# Mutating a minibinder against a glycerophosphodiester phosphodiesterase

The target is a glycerophosphodiester phosphodiesterase family protein from Bacillota.

Target sequence: MHLIYKGEYGLNKIPTLREYFELVKDKDIITNIELKTGVIEYIGIEEKVWQLIKEYNLEDKVIISSFNHFSIMRMKKIAPNLKYGLLSETWLIDAGKYVHELGIQCYHPLYRNLTEDIVKEIKQYGIEINTYTVNTKEDVKDMILKGIDIVIGNFPDMIKEVVKEY

Starting binder sequence: MRKRGEVILNIAVGSKEELEAEDGYEFDDDDDPDEVYVSASSMARPGAPPPQPLSEESQAASAPAVFRALASPGVAPPVAIRL

Folding the sequences together gives this model.
């Protein structure tokens, strides 16, 4: 049983994914779900997340991402028609080729790892680039000019303000 | 017209065991270990500026209850925005 003490520090129950889906199921909202997977080797979070997505008919309203690329490949085997993203904090040689050859649609790099040449190498494969964590107007403008598809940031009002200029 | 400026909600999920071990979350004894739990995204990393709460305009995209359910005092999850 979850006890929700909204606004009270230390008294809030940690919400379940089912409770999240109950809140969004009838809304026109897309959710990027980051899988936090360590070394879990049994029927894991991937299958449980997939079953909930199916139960709520949210297949077209989610993007599944993870720093653990094995979790993405495991989940892709289970649910091949979802949209997937590979998160990365490190500089990868030929990241576009890597993501493409895995059959994955999105790459989610740390924004500082993106040069014009790296973006070009990724975009040649038709891969969407969803970059994090973009917290200044100047960096949002830089991402727009580079053709980045999605920025993840802590200041959404600032980001929306910049996007309106373009 | 495409959905420029569209807000995409950004959450993370983990098992009770994973979130306790990796992120230091505290669960009650009767929290079901077989559930999938929602946590803050890794993109709100230590050392980044603290996230700012969404304005009411940004929250008007039909997600205010979701943000309240996910928020801790002084911390909001990062939000993805389509360029």
């Amino acid at each position: 049983m979850h006890l929700i003490y909204k606004g009270e520090y230390g008294l809030n129950k940690i919400p379940t994914l089912r409770e999240y889906f109950e809140l969004v199921k009838d809304k026109d909202i897309i959710t990027n779900i980051e899988l936090k997977t360590g070394v879990i080797e049994y029927i894991g979070i991937e299958e449980k997340v997939w079953q909930l997505i199916k139960e709520y008919n949210l297949e077209d309203k989610v993007i599944i991402s993870s720093f653990n690329h094995f979790s993405i490949m495991r989940m892709k085997k289970i649910a091949p028609n979802l949209k997937y993203g590979l998160l990365s904090e490190t500089w990868l040689i030929d990241a576009g080729k890597y993501v493409h050859e895995l059959g994955i649609q999105c790459y989610h790099p740390l924004y500082r790892n993106l040069t014009e040449d790296i973006v070009k190498e990724i975009k040649q494969y038709g891969i969407e680039i969803n970059t994090y964590t973009v917290n200044t107007k100047e960096d949002v403008k830089d991402m727009i000019l580079k053709g980045i598809d999605i920025v993840i940031g802590n200041f959404p009002d600032m980001i929306k303000e910049v996007v309106k200029e373009y | 017209m495409r959905k420029r400026g569209e807000v995409i909600l950004n959450i993370a999920v983990g098992s009770k065991e994973e979130l306790e071990a990796e992120d230091g979350y505290e669960f009650d004894d009767d929290d079901d270990p077989d559930e999938v739990y929602v946590s803050a995204s890794s993109m709100a990393r230590p050392g980044a500026p603290p996230p700012q709460p969404l304005s009411e305009e940004s929250q008007a995209a039909s997600a205010p209850a979701v943000f309240r359910a996910l928020a801790s005092p002084g911390v909001a999850p990062p939000v993805a925005i389509r360029l």

Every structure and binding effect described here is a computed prediction, and none has been measured.

## 1. Positions 37 and 82

Q: The first candidate changes tyrosine 37 to phenylalanine and arginine 82 to serine. The binder's Tyr37 rests on target Ile14 and Thr16, and its Arg82 on target Ile150, near the like-charged Lys83. Does binding get worse or better?

A: Most likely neither, by the prediction, so the starting design remains the reference, our best so far. Phe37 keeps the same partners, suggesting that the hydroxyl is dispensable. Ser82 removes the charge pairing but only grazes Ile150.

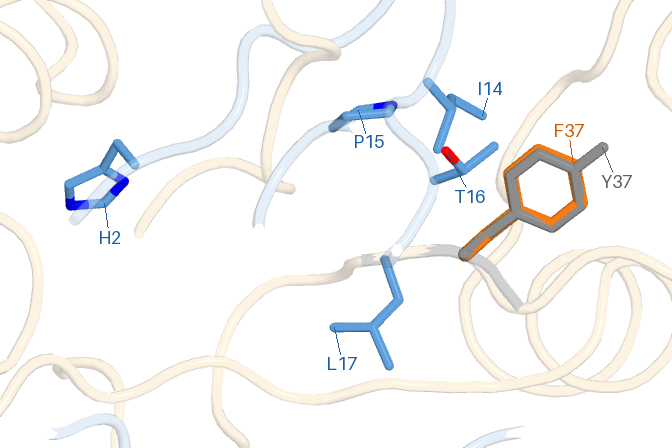
Tyrosine 37 to phenylalanine, with the old side chain gray, the new one orange, and target residues including Ile14 and Thr16 blue. In every panel, a dashed line is a polar contact in that particular model; the text follows the consensus of the predictions, so the two can differ.

## 2. Positions 8 and 79

Q: What is the expected effect of isoleucine 8 to valine with valine 79 to leucine? Both sit on binder strands: Ile8 meets target Ile30 and Thr31, while Val79 pairs backbones with target Gly153 and touches Pro156.

A: Essentially none is expected, and the reference stays. Both contact sets survive, and Val8 adds target Asn32. These sites seem to tolerate small changes in hydrophobic size.

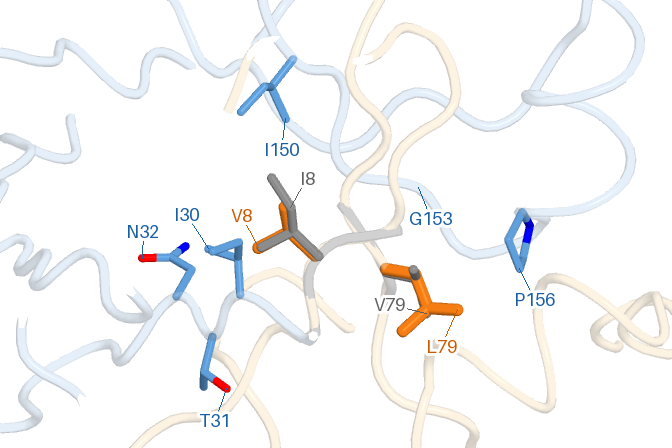
Isoleucine 8 to valine and valine 79 to leucine, with target Ile30, Thr31, Gly153 and Pro156.

## 3. Positions 73 and 78

Q: Were the binder to carry proline 73 to alanine and proline 78 to serine, how would it fare? Pro73, in its second helix, has no lasting target contact; Pro78, in its third strand, leans on target Ile152.

A: It is predicted to fare better, and becomes the reference. Ala73 settles against target Leu11 and Pro15, and binder Val75 also reaches Pro15, while Ser78 only skims target Gly153 and Asn154. Removing the prolines may let the backbone fit more comfortably, though neither mutation is tested alone.

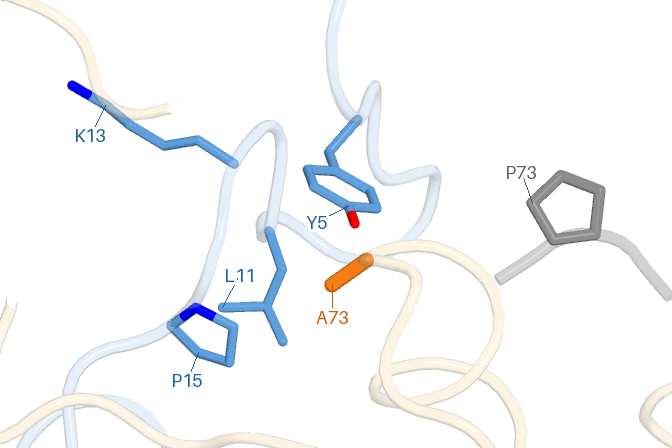
Proline 73 to alanine near target Leu11 and Pro15, with the old binder overlaid on the new pose.

## 4. Positions 11 and 38

Q: With isoleucine 11 to serine and valine 38 to phenylalanine, is binding tightened or loosened? Ile11, on the binder's first strand, nestles among target Tyr20, Thr31 and Ile33. Val38, on its second, touches target Pro15 and Leu17.

A: Greatly loosened, by the look of the model, so both are dropped. Ser11 keeps its backbone hydrogen bonds but loses the side-chain packing, while Phe38 extends to Tyr20. A small polar residue probably leaves hydrophobic surface uncovered, although the bulky ring could share the blame.

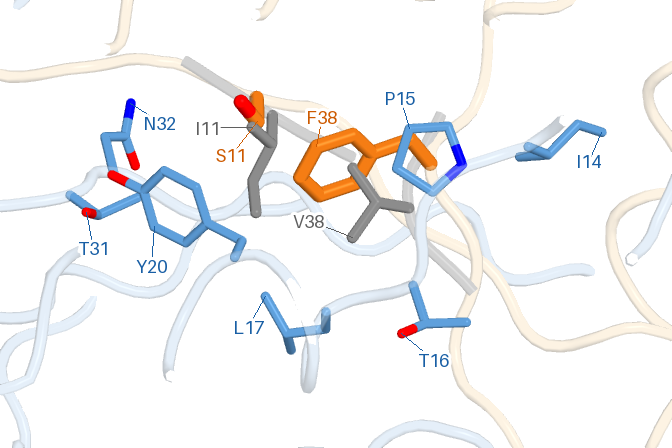
Valine 38 to phenylalanine and isoleucine 11 to serine, with target Pro15, Leu17, Tyr20 and Thr31.

## 5. Positions 48 and 62

Q: Does binding get worse or better with alanine 48 to tyrosine and serine 62 to leucine? The binder's loop residue Ala48 brushes target Asn154, and its helical Ser62 touches target Lys27.

A: Neither, the prediction suggests, and the reference holds. Tyr48 finds no stable partner and Leu62 hardly reaches target Ile29, leaving Lys27 to binder Ala63. The added bulk apparently covers little target surface.

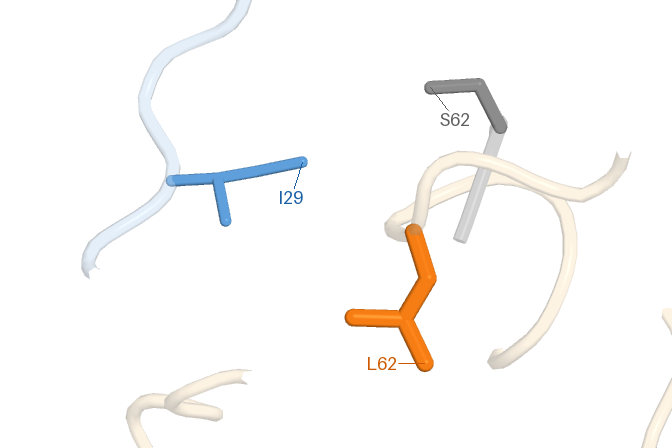
Serine 62 to leucine beside target Ile29, with the old binder overlaid on the new pose.

## 6. Positions 17 and 48

Q: What should we expect from glutamate 17 to asparagine and alanine 48 to proline? Glu17, in the binder's first helix, lies against target Ile40, while Ala48 just reaches target Asn154.

A: Binding is expected to stay about level, so neither is kept. Asn17 retains only a faint touch on Ile40, and Pro48 skims target Asn135, Asn154 and Phe155. Both positions look peripheral.

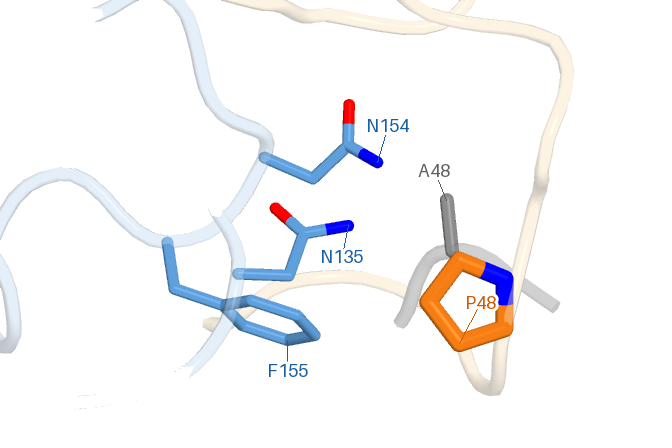
Alanine 48 to proline, with target Asn135, Asn154 and Phe155.

## 7. Positions 72 and 74

Q: How would the binder fare with serine 72 to histidine and glycine 74 to leucine? Ser72, late in its second helix, grazes target Tyr9 and Leu11. Gly74, in the following loop, has no regular partner.

A: It is predicted to be on par with the reference, which stays. His72 lightly touches target Tyr5 and Leu74 remains unengaged, so the larger side chains seem to add little.

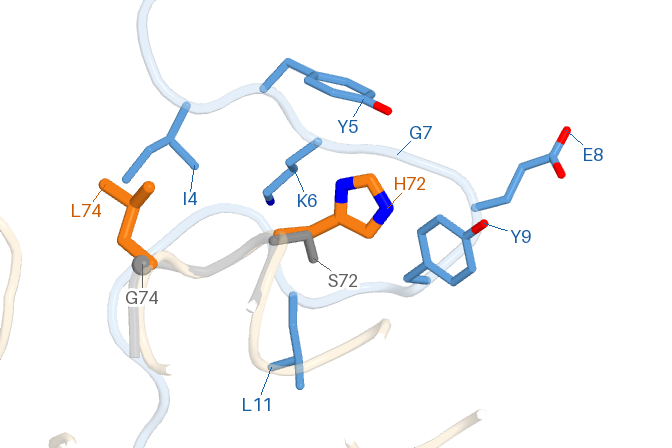
Serine 72 to histidine and glycine 74 to leucine, with target Tyr5, Tyr9 and Leu11.

## 8. Positions 23 and 37

Q: Do aspartate 23 to tyrosine and tyrosine 37 to isoleucine tighten or loosen binding? The binder's Asp23 forms a salt bridge with target Lys36, and its Tyr37 covers target Ile14 and Thr16.

A: They loosen it in the model and are discarded. Tyr23 touches and hydrogen-bonds to Lys36 but offers no opposite charge. Ile37 scarcely meets the target, and binder Phe27 also loses Ile14. The missing charge, the missing flat ring at 37, or both could be responsible.

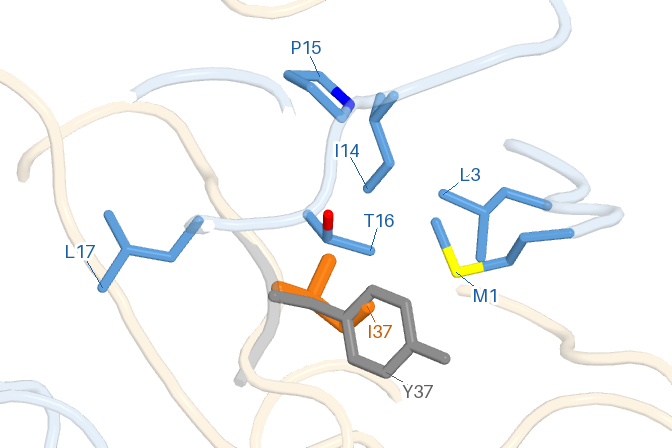
Tyrosine 37 to isoleucine, with target Ile14, Pro15 and Thr16.

## 9. Positions 14 and 82

Q: Is binding worse or better with glycine 14 to aspartate and arginine 82 to histidine? Binder Gly14 skims target Lys36 and Ile45. In the current reference, Arg82 touches target Ile150 and forms a salt bridge with Glu128, still close to Lys83.

A: Most likely neither, as computed, and the reference is unchanged. Asp14 rests against Lys36, and His82 keeps Ile150. Losing arginine removes both an attraction and a repulsion, which may cancel.

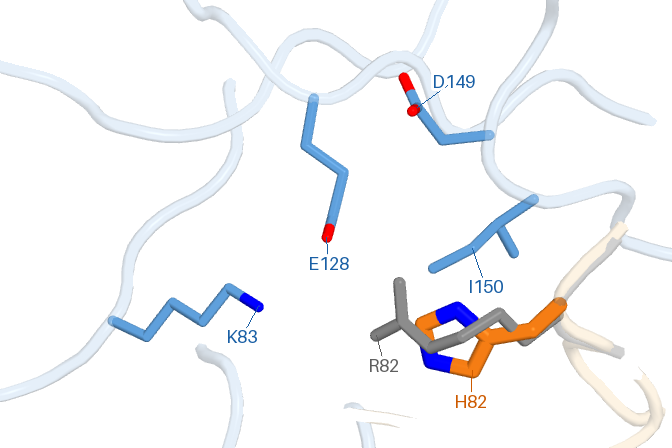
Arginine 82 to histidine, with target Lys83, Glu128 and Ile150.

## 10. Positions 8 and 13

Q: What is the expected effect of isoleucine 8 to leucine and valine 13 to tyrosine? On the binder's first strand, Ile8 contacts target Ile30 and Thr31. Val13 sits among target Leu17, Ile33 and Leu35, its backbone bonded to Glu34 and Lys36.

A: The pair is expected to diminish binding sharply and is not kept. The binder cannot be placed reliably, so there are no contacts to explain the loss. One guess is that tyrosine's polar hydroxyl suits this hydrophobic site poorly, but Leu8 cannot be cleared.

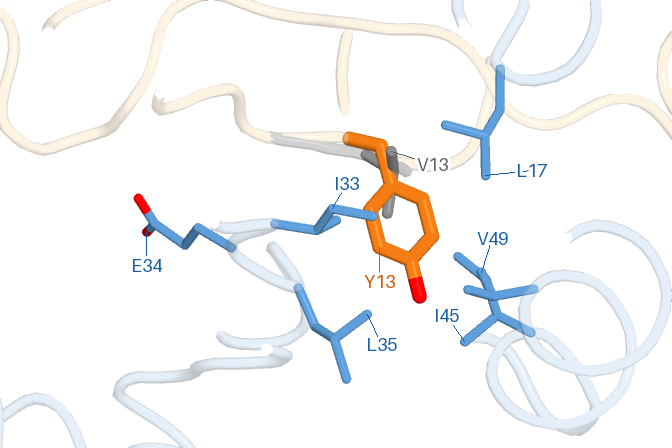
Valine 13 to tyrosine, with target Leu17, Ile33 and Leu35.

## 11. Positions 36 and 82

Q: Were the binder to carry valine 36 to threonine and arginine 82 to isoleucine, how would it compare? Its loop residue Val36 touches target Leu17 and Lys48, while Arg82 engages target Glu128 and Ile150.

A: Likely on par, according to the prediction, so the reference stands. Thr36 loses Lys48 but preserves the packing and backbone bond with Leu17. Ile82 holds Ile150 without the salt bridge, again suggesting that arginine is optional.

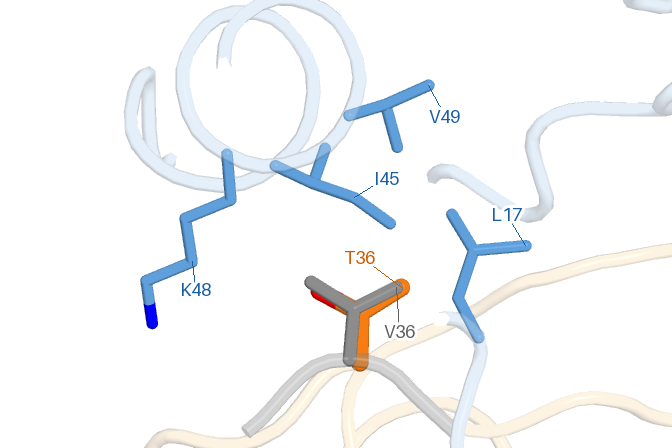
Valine 36 to threonine, with target Leu17, Ile45, Lys48 and Val49.

## 12. Positions 12 and 83

Q: With alanine 12 to glutamine and leucine 83 to aspartate, is binding tightened or loosened? Binder Ala12 meets target Glu34 and Lys36. The terminal Leu83 tucks among target Met143, Ile144, Ile148 and Val151 and pairs backbones with Asp149.

A: Loosened, going by the prediction, and the candidate is set aside. Gln12 keeps the same partners, whereas Asp83 loses its hold on the target. The likely cause is a negative charge at a hydrophobic pocket, next to the already acidic Asp149.

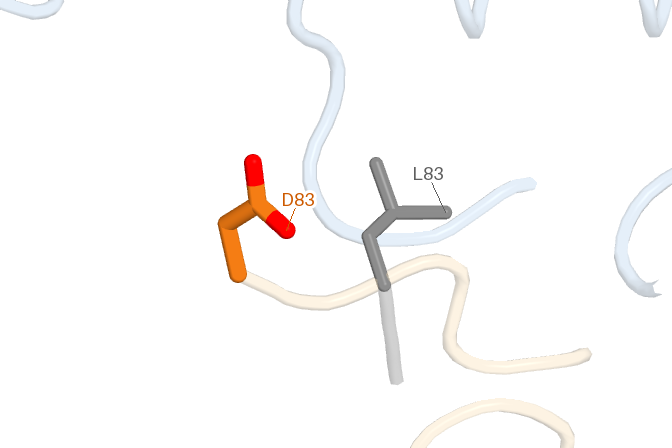
Leucine 83 to aspartate, with the old binder overlaid on the new pose and no target residue near enough to draw.

## 13. Positions 67 and 83

Q: Do phenylalanine 67 to tryptophan and leucine 83 to valine make binding worse or better? The binder's helical Phe67 has no persistent target contact, and Leu83 fills the pocket around target Ile144 and Val151.

A: Probably neither, in the model, and neither is adopted. Trp67 stays unengaged. Val83 loses target Met143 and Ile148 but keeps Ile144, Val151 and the backbone bond, and adds Val163. A smaller hydrophobic residue seems sufficient.

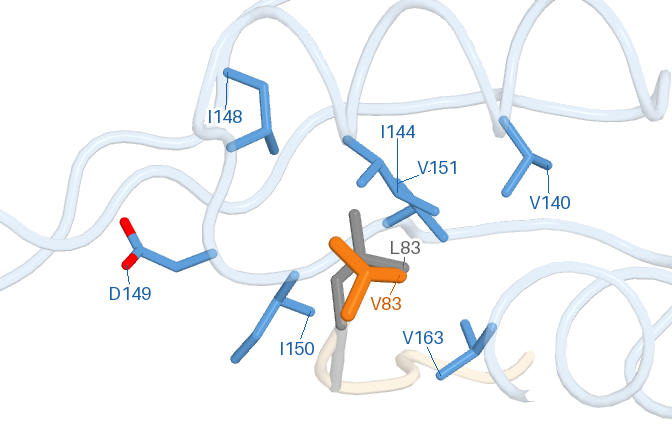
Leucine 83 to valine, with target Ile144, Asp149, Val151 and Val163.

## 14. Positions 13 and 14

Q: What should valine 13 to phenylalanine and glycine 14 to serine do to binding? Binder Val13 contacts target Leu17, Ile33 and Leu35, while Gly14 brushes target Lys36 and Ile45.

A: No clear effect is expected, and the reference remains. The pose shifts: Phe13 trades Leu35 for target Tyr20 with its backbone bonds intact, Ser14 meets Lys36, and binder Ile11 leaves target Thr31 and Ile33. A nonpolar ring can apparently be accommodated, so size alone is unlikely to explain candidate 10.

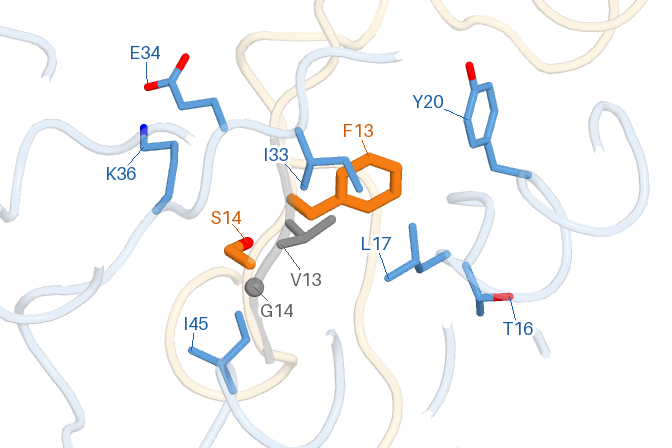
Valine 13 to phenylalanine and glycine 14 to serine, with target Leu17, Tyr20, Ile33 and Lys36.

## 15. Positions 31 and 75

Q: How would the binder fare with aspartate 31 to glutamine and valine 75 to phenylalanine? Both lie in loops, Asp31 salt-bridged to target Lys13 and Val75 against target Pro15.

A: It is predicted to match the reference, which is retained. Gln31 lies along Lys13 and hydrogen-bonds to the backbone of target Ile14, perhaps offsetting the lost salt bridge. Phe75 lets go of Pro15, a contact that appears expendable.

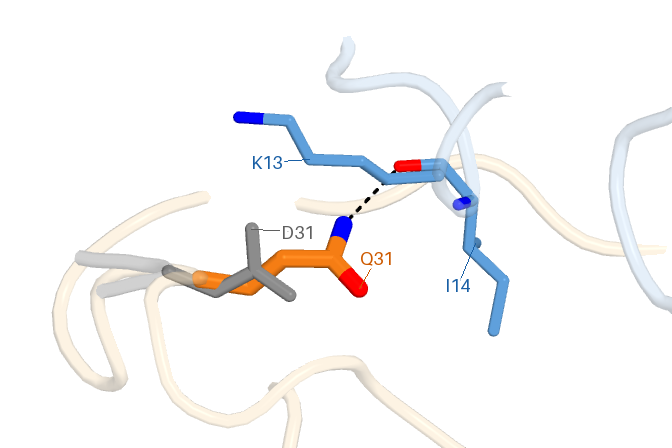
Aspartate 31 to glutamine, with target Lys13 and Ile14.

## 16. Positions 43 and 62

Q: Is binding tightened or loosened by methionine 43 to alanine and serine 62 to aspartate? In the reference, the loop residue Met43 leans on target Ile152, and Ser62 on target Lys27.

A: Tightened, by the look of the prediction, and this candidate becomes the reference. Ala43 only grazes target Thr133, Ile152 and Asn154, while Asp62 touches Lys27 and target Ile29. A smaller residue may help the loop settle, and an acid may suit the nearby lysine, though no salt bridge appears. The contacts leave the cause open.

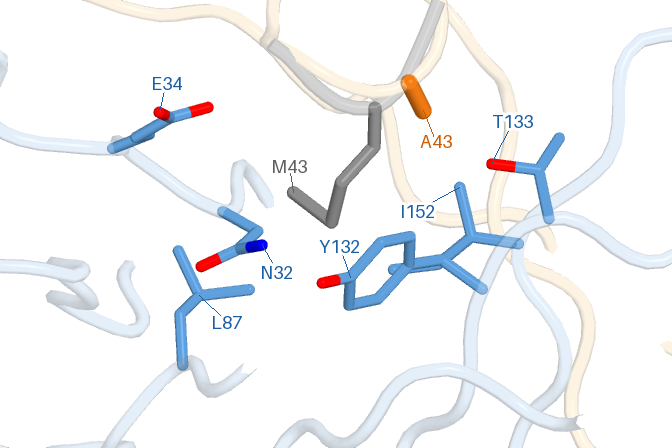
Methionine 43 to alanine, with target Tyr132, Thr133 and Ile152.

## 17. Positions 4 and 45

Q: Does binding get worse or better with arginine 4 to lysine and arginine 45 to serine? Binder Arg4 touches target Val163 and Tyr166 and hydrogen-bonds to their backbones. Arg45, in another loop, forms a salt bridge with target Glu89.

A: Most likely neither, as modelled, so the reference stays. Lys4 keeps the Val163 packing and the Tyr166 bond, while Ser45 merely brushes target Thr133. The Glu89 salt bridge seems to contribute little.

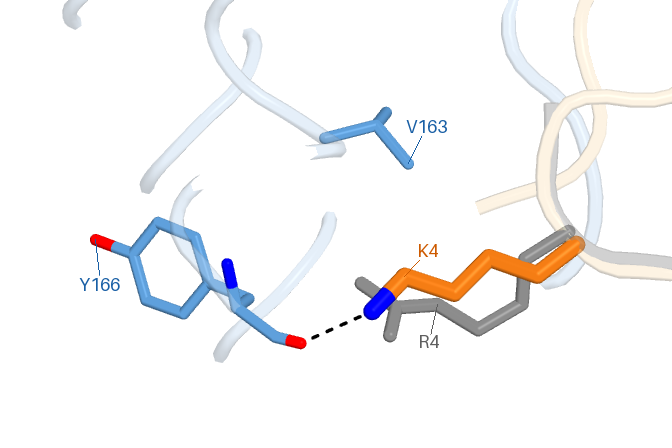
Arginine 4 to lysine, with target Val163 and Tyr166.

## 18. Positions 45 and 59

Q: What is the expected effect of arginine 45 to serine with glutamine 59 to phenylalanine? Binder Arg45 pairs with target Glu89, and the loop residue Gln59 hardly reaches target Lys160.

A: The pair is expected to enhance binding, and both are carried forward. Ser45 has no lasting contact, but Phe59 lies across target Pro156, Asp157 and Lys160, and binder Pro51 gains target Asn154. Since Ser45 also appeared in the neutral candidate 17, the ring is the likelier contributor, plausibly by covering the proline and the lysine's hydrocarbon stem.

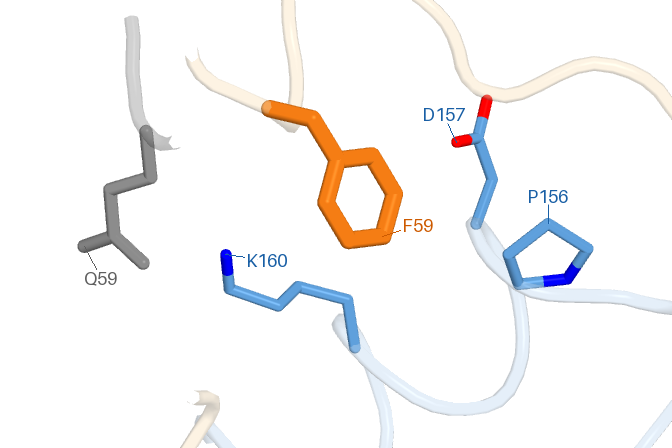
Glutamine 59 to phenylalanine, with target Pro156, Asp157 and Lys160.

## What this target wants from a binder

Candidate 18 is the best design overall, with a confidently modelled interface and far better predicted binding than the start. It combines the mutations of candidates 3, 16 and 18, giving Ala43, Ser45, Phe59, Asp62, Ala73 and Ser78.

Final binder sequence: MRKRGEVILNIAVGSKEELEAEDGYEFDDDDDPDEVYVSASSAASPGAPPPQPLSEESFAADAPAVFRALASAGVAPSVAIRL

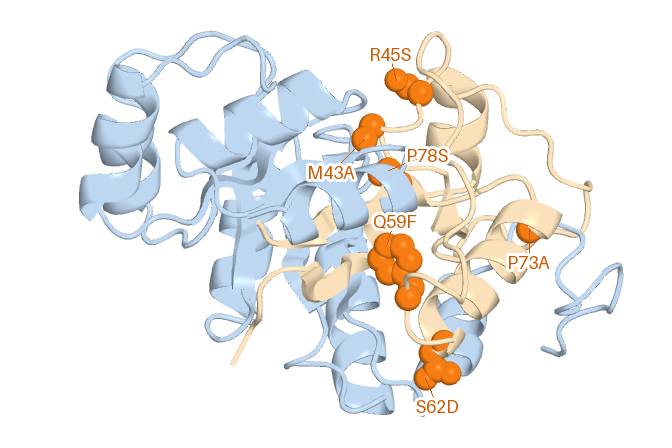
The final complex, with the target pale blue, the binder pale orange, and side chains that differ from the start as orange spheres.

The predictions favor a binder that pairs backbones with the target and adds hydrophobic side chains alongside. Binder residues 9, 11 and 13 run along target Ile30 to Lys36, residues 36 and 38 bond to target Leu17 and Pro15, and residues 79, 81 and 83 follow target Gly153 back to Asp149.

On that framework, they favor isoleucine at binder position 11, valine or phenylalanine at 13, an aromatic ring at 37, and leucine or valine at 83. Aspartate at 23, facing target Lys36, may also be worth keeping. The predicted gains come with phenylalanine at 59, alanine at 43 together with aspartate at 62, and the removal of prolines 73 and 78. All arrive in paired mutations, so individual credit is an inference.

The predictions argue against polar or charged groups at binder positions 11, 13 and 83, and against giving up the ring at 37 together with the acid at 23. They are largely indifferent to the salt bridges from 31, 45 and 82, and show no reward for bulk that finds no target surface to cover.